User: The DED domain of Pongo abelii CASP8 and FADD-like apoptosis regulator offers a site where oily side chains sit among serines and charged residues. How can a binder cover the former while satisfying the latter?

Target: DYRVLMAEIGEDLDKSDVSSLIFLMKDYMGRGKISKEKSFLDLVVELEKLNLVAPDQLDLLEKCLKNIHRIDLKTKIQK

Starting 70-residue minibinder: MSMEDKEKLINAANENPALVSKAMIKVLIKKGKALAGKAYVKTKEEALNVLIELDDDDQYDVIDAIDDLQ

Structure prediction before any mutation:
């Protein structure tokens, strides 16, 4: 239930967490593609377009969640 | 810039956004960059949003400035 999982993670993230994820991921996406106002789900969609995130490919997202100190959410993905 | 270096900036923004703001202003004014006008920020989210716009060289200089200001 991949989309539900992404939505649940997005609900637990505050705005500063989302900004932290965008800051971490900007090198993958190029400066011009990132909006400071994008939601977590919008960020996931952009990463899916780049083949960096998929239902069976969540290792980048897990690494980023660990690095912003949301290991609780990383663990949620791993289950 | 490595994930570890970015983590340092995220931690600094979380702990002391005003310090990060001061460091960004110092770096950007010294380099004569117009982005300095956006660097006066009060919150973690605002600080991160300006950090996103910095290039890697400026981000490294902000890390150094934070260390110098402490």
């Amino acid at each position: 239930d991949y989309r539900v999982l992404m939505a649940e993670i997005g609900e637990d993230l505050d705005k500063s967490d989302v900004s932290s994820l965008i800051f971490l991921m900007k090198d993958y996406m190029g400066r011009g593609k990132i909006s400071k106002e994008k939601s977590f789900l919008d960020l996931v969609v952009e990463l899916e377009k780049l083949n960096l995130v998929a239902p069976d490919q969540l290792d980048l997202l897990e690494k980023c969640l660990k690095n912003i100190h949301r290991i609780d959410l990383k663990t949620k993905i791993q289950k | 810039m490595s994930m570890e270096d970015k983590e340092k900036l995220i931690n600094a923004a979380n702990e002391n956004p005003a310090l990060v703001s001061k460091a960004m202003i110092k770096v950007l004014i010294k380099k004569g960059k117009a982005l300095a006008g956006k660097a006066y920020v009060k919150t973690k989210e605002e600080a991160l949003n300006v950090l996103i716009e910095l290039d890697d060289d400026d981000q490294y200089d902000v890390i150094d400035a934070i260390d110098d200001l402490q």

Advisor: All structures and outcomes here are computed, not measured. Initially, binder helices 1, 4 and 5 surround target Phe23, with helix 1 also covering target Leu24. Nearby, binder Lys6 and Glu53 form salt bridges with target Asp27 and Lys36, respectively.

User: Binder Lys44, in helix 4, rests against target Ser16. Should K44H be avoided?

Advisor: Not necessarily; it is predicted to be neutral. Histidine hydrogen-bonds to target Ser16 and Ser20, but bonds to target Ser19 and Leu24 disappear, perhaps cancelling the benefit. The start remains the working design.

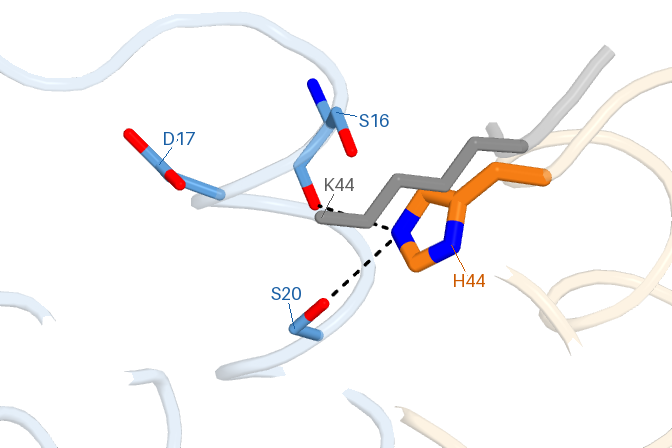
K44H near target Ser16, Asp17 and Ser20, with the old side chain gray, the new one orange and target residues blue. The close-ups each come from a single predicted structure, whose polar contacts are dashed; the description keeps to bonds found in a majority of the models.

User: In helix 4, Glu45 touches target Lys15 and Ser16, Asn49 hydrogen-bonds to target Ser19, and Leu51 meets target Phe23. E45Y/N49W/L51E: gain, loss, or wash?

Advisor: A large predicted loss, with no reliable placement on the target. Burying charge against target Phe23 may be costly, though this step isolates no edit.

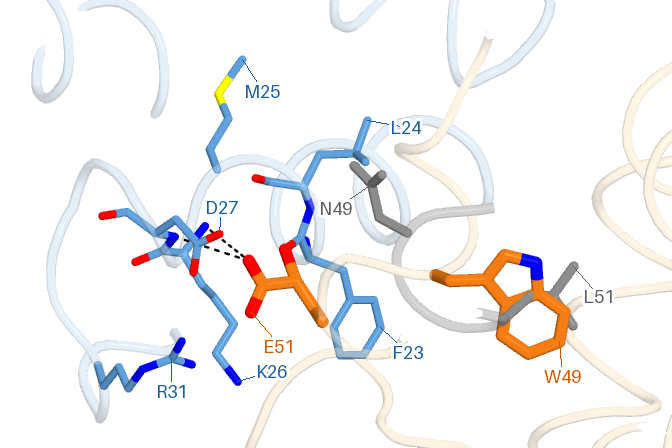
L51E and N49W near target Phe23, Lys26 and Asp27, with the old binder laid onto the new pose.

User: In helix 1, Met3 touches target Leu24 and Lys63, while Lys6 supplements its salt bridge by packing and hydrogen-bonding to target Phe23 and Leu24. With M3F/K6Y, which way would binding move?

Advisor: Most likely far downward, and the modelled arrangement is uncertain. Tyrosine cannot keep the salt bridge, and two rings may crowd the helix.

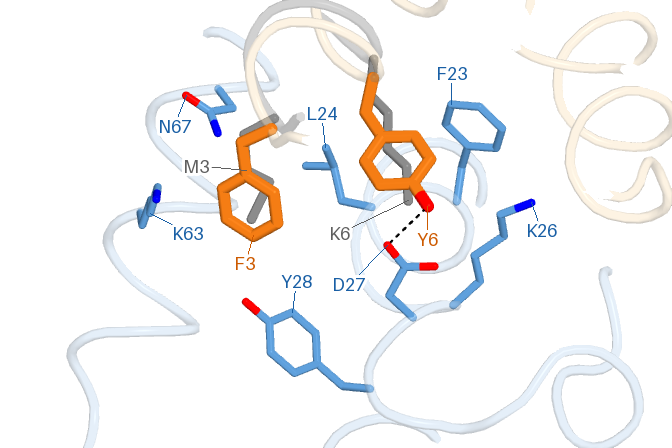
M3F/K6Y near target Phe23, Leu24, Asp27 and Lys63.

User: K6Y/K44Y replaces the lysines contacting target Asp27 and Ser16. Does it make the binder stickier?

Advisor: No, it is predicted to be less sticky, without dependable contacts. Both steps containing K6Y lose ground, suggesting that binder Lys6 matters.

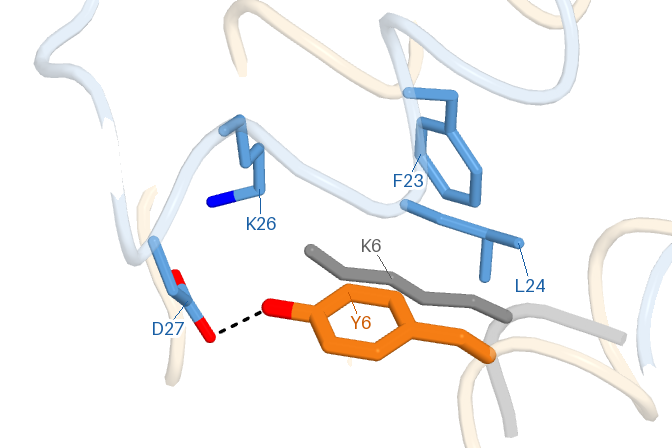
K6Y near target Phe23, Leu24 and Asp27.

User: Glu7, in helix 1, only grazes target Asn67 and His69. How does E7Q fare against the working design?

Advisor: About equally in the prediction, so it is not kept. Glutamine hydrogen-bonds to the backbone of target Asn67, which may merely replace a bond to water.

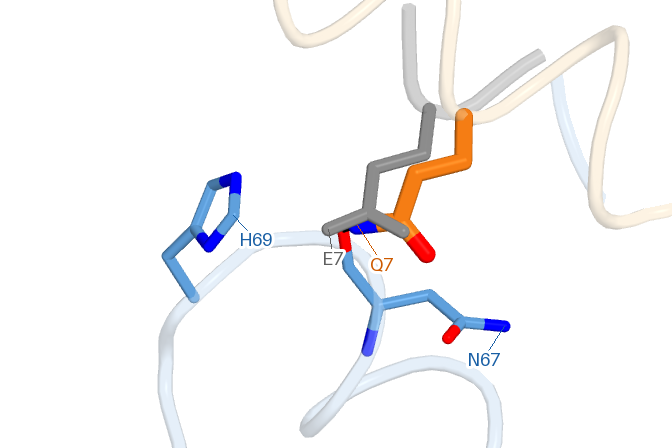
E7Q near target Asn67 and His69.

User: Binder Glu45 lies against target Lys15 and Ser16, and Leu48, a turn along, covers target Ser19 and Ser20. Is E45D/L48N better or worse at binding?

Advisor: Far worse, by prediction, with no settled binding geometry. Both replacements may reach the target poorly, and asparagine gives up a nonpolar surface.

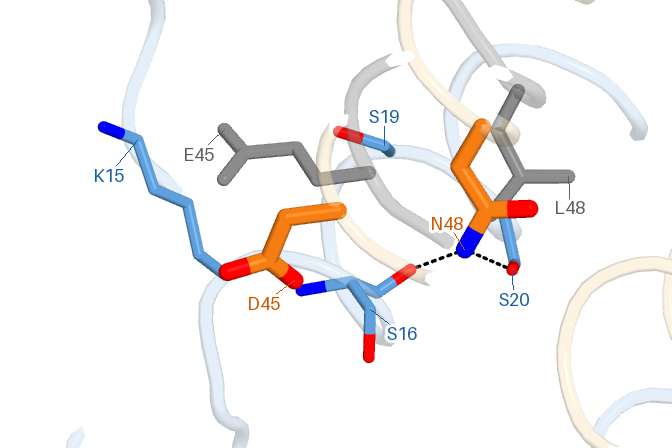
E45D/L48N near target Lys15, Ser16, Ser19 and Ser20.

User: Asn11 in helix 1 hydrogen-bonds to target His69, Ala18 in helix 2 has no steady contact, and Leu48 covers those same serines. Should N11T/A18I/L48M be avoided?

Advisor: No, it boosts predicted binding and becomes the working design. Thr11 keeps the hydrogen bond, Ile18 stays off the interface, and Met48 additionally reaches target Phe23. Binder Met3 and Ile10 gain target Asn67 and Ile68, respectively. Fuller packing plausibly helps, but no single edit can take the credit.

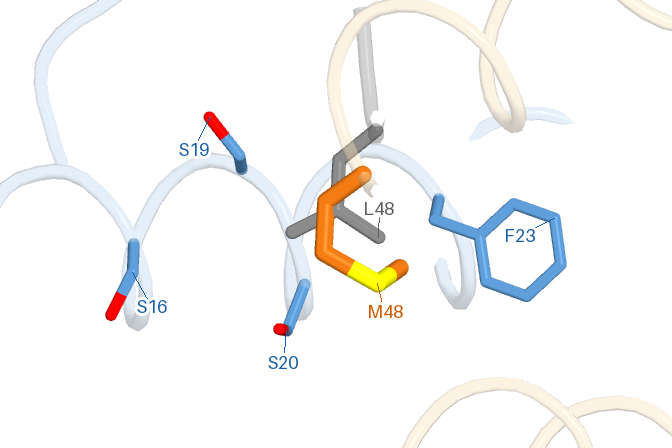
L48M near target Ser19, Ser20 and Phe23.

User: Binder Thr11 bonds to target His69, Ile52 in helix 4 sits against target Ser19, Ile22 and Phe23, and loop residue Asp55 brushes target Arg31. Quick check on T11K/I52M/D55T: gain, loss, or wash?

Advisor: A large computed loss, leaving the new contacts unclear. One possibility is that flexible methionine fits this patch less well than branched isoleucine.

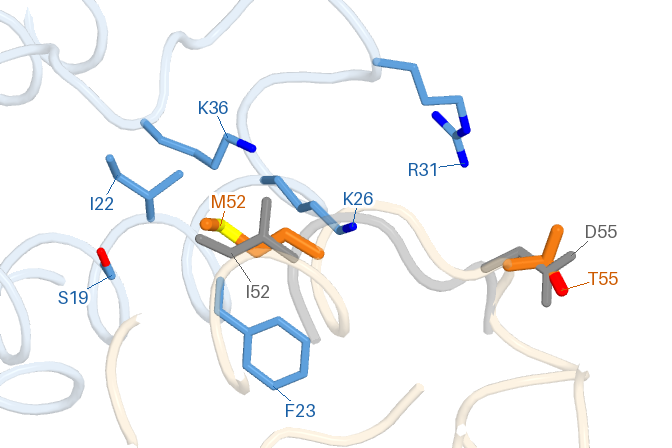
I52M and D55T near target Ile22, Phe23 and Arg31.

User: Binder Lys6 pairs with target Asp27, Ile10 in helix 1 contacts target Ser20, Phe23, Leu24 and Ile68, and binder Met48 also meets Phe23. If the working design acquires K6M/I10R/M48L, where does binding go?

Advisor: Sharply downward in the model, with no trustworthy pose. Leucine at 48 is tolerated in the start, so the lost salt bridge and an arginine in an oily patch are likelier causes.

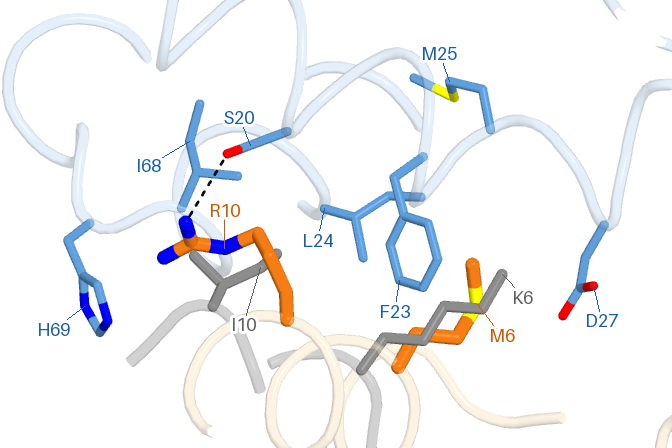
K6M and I10R near target Phe23, Leu24, Asp27 and Ile68.

User: Does K6L/I52E, replacing the partner of target Asp27 and the cover over target Ile22 and Phe23, make the binder stickier?

Advisor: No, it is expected to be far less sticky, and its placement is unresolved. It probably removes charge where charge is useful and adds it where burial is costly.

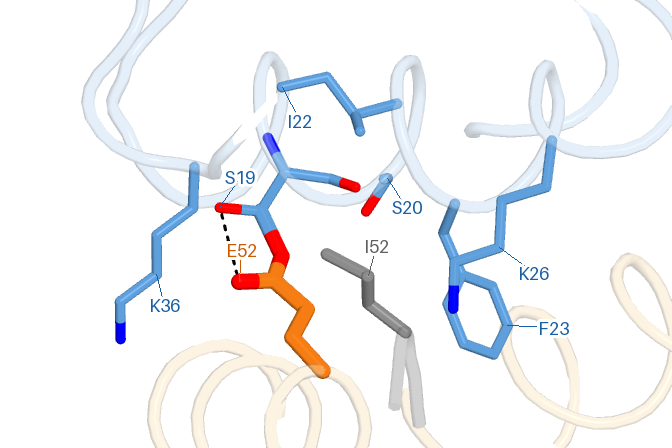
I52E near target Ile22, Phe23 and Lys26.

User: Lys30 in helix 2 has no lasting contact, and Gln59 in helix 5 leans on target Phe23. How does K30A/Q59L fare?

Advisor: It is predicted to fare better, and both edits carry forward. Leu59 meets the same ring with a nonpolar side chain, plausibly a better match. Ala30 makes no steady contact, though it could contribute indirectly. Hydrogen bonds also appear from binder Glu7 to target His69 and from the binder's Glu53 backbone to target Arg31.

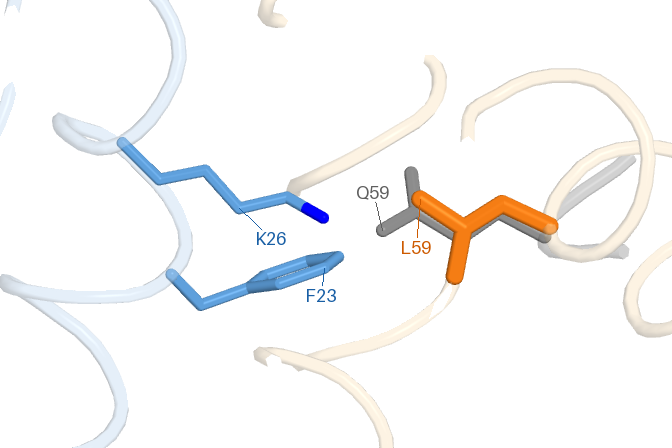
Q59L near target Phe23 and Lys26.

User: Binder Glu7 now touches target Asn67 and bonds to His69. Is E7S better or worse than the working design?

Advisor: They are comparable in predicted binding, so Glu7 stays. Serine bonds to the backbone of target Asn67 instead, apparently an even trade.

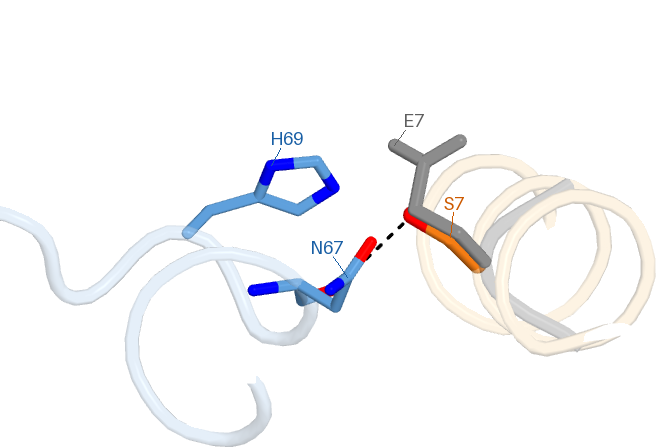
E7S near target Asn67 and His69.

User: Binder Met3 nestles against target Leu24, Lys63 and Asn67. Should M3I be avoided?

Advisor: Yes, though predicted binding drops only slightly. Isoleucine keeps the same partners, while the distant bond to target Arg31 disappears; the contacts give no clear cause.

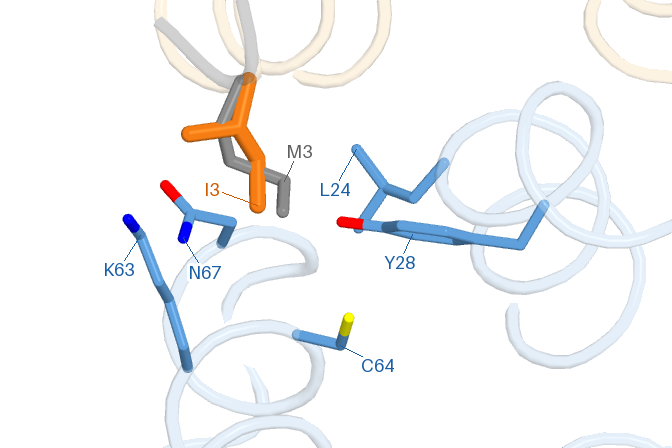
M3I near target Leu24, Lys63 and Asn67.

User: Neither Asn16, in a binder loop, nor Ile25, in helix 2, steadily touches the target. N16S/I25V: gain, loss, or wash?

Advisor: A predicted wash, so neither is kept. Both remain off the interface. Elsewhere, a new salt bridge to target Arg31 may offset a lost bond to target His69.

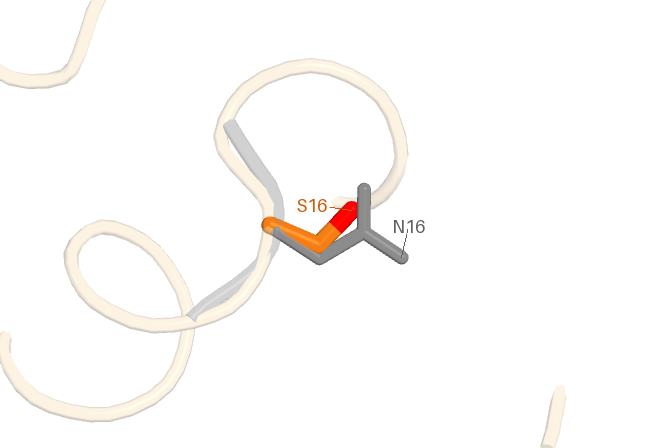
N16S, with no target residue close enough to draw.

User: Leu9 in helix 1 and Leu59 in helix 5 both touch target Phe23. Which direction would L9Y/L59V move binding?

Advisor: Steeply downward, most likely, with no convincing modelled complex. A bulkier tyrosine and a shorter valine may distort the enclosure around that ring.

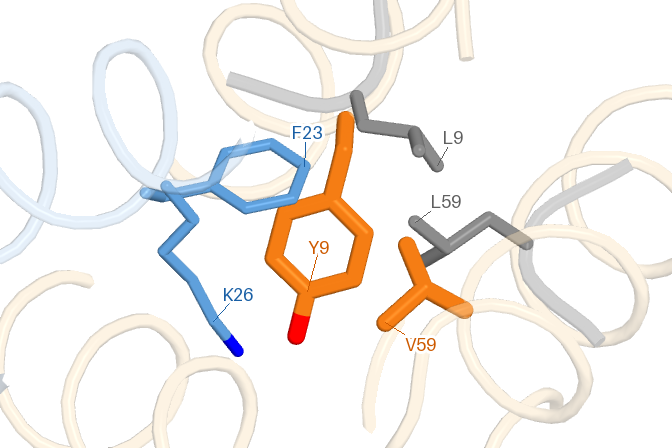
L9Y/L59V near target Phe23 and Lys26.

User: Ile29, in helix 2, makes no steady target contact. Does I29K make the binder stickier?

Advisor: Yes, stickier by prediction, and it joins the working design. Lys29 has no steady partner either, so contacts do not explain the gain. Lysine may simply suit this part of the binder better.

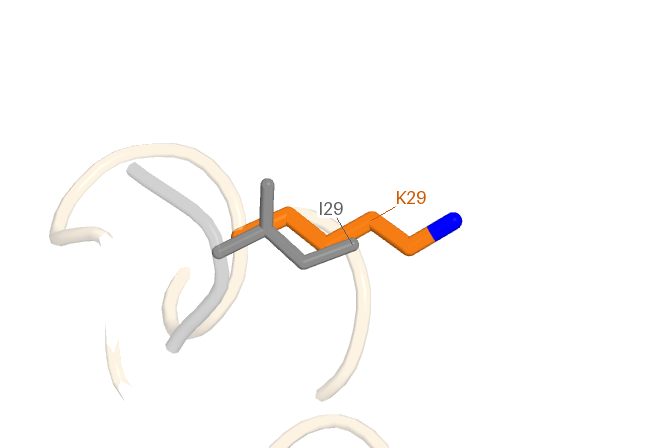
I29K, with no target residue near enough to show.

User: Binder Met3 touches target Leu24, Lys63 and Asn67, and Glu53 in helix 4 pairs with target Lys36. How does M3F/E53Y fare?

Advisor: Worse, according to the prediction. Phe3 adds target Leu60 and Cys64, while Tyr53 meets target Ile34 and bonds to the backbone of Lys36. Losing the salt bridge, along with binder Glu7's contacts and Ile10's contact with target Ile68, may outweigh that extra packing.

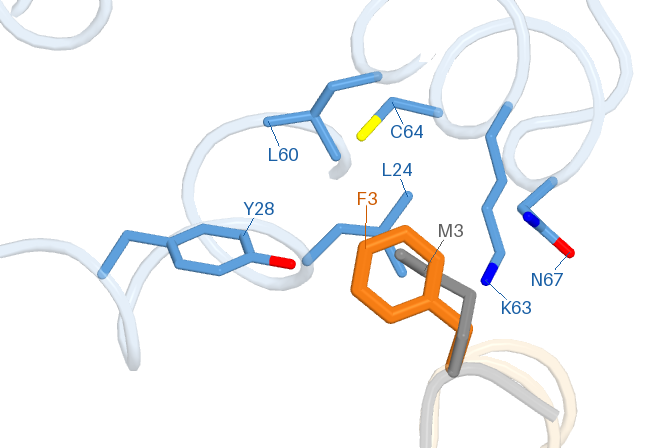
M3F near target Leu24, Leu60, Lys63 and Cys64.

User: Which design is best overall?

Advisor: The one carrying N11T/A18I/I29K/K30A/L48M/Q59L. It is predicted to bind far better than the start, with moderate confidence in its interface.

Final sequence: MSMEDKEKLITAANENPILVSKAMIKVLKAKGKALAGKAYVKTKEEAMNVLIELDDDDLYDVIDAIDDLQ

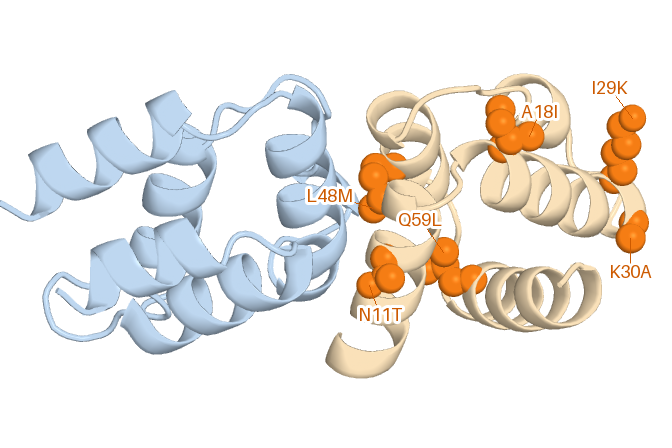
The final complex, with the target pale blue, the binder pale orange and side chains that differ from the start as orange spheres.

User: What does this target want from a binder?

Advisor: The predictions favor a nonpolar enclosure for target Phe23, built from binder Leu9, Ile10, Met48, Leu51, Ile52 and Leu59, with Met3 covering target Leu24. Around it, they favor complementary charges, binder Lys6 for target Asp27 and binder Glu53 for target Lys36, plus a small hydrogen-bonding residue at binder position 11 for target His69. Binder positions 7 and 44 tolerate the polar swaps tried alone, and lysine is preferred to isoleucine at 29.

They disfavor variants that put charged or polar groups into the enclosure, or trade salt bridges for bulk. Most of those edits come in combinations, so the overall pattern is firmer than the verdict on any one position.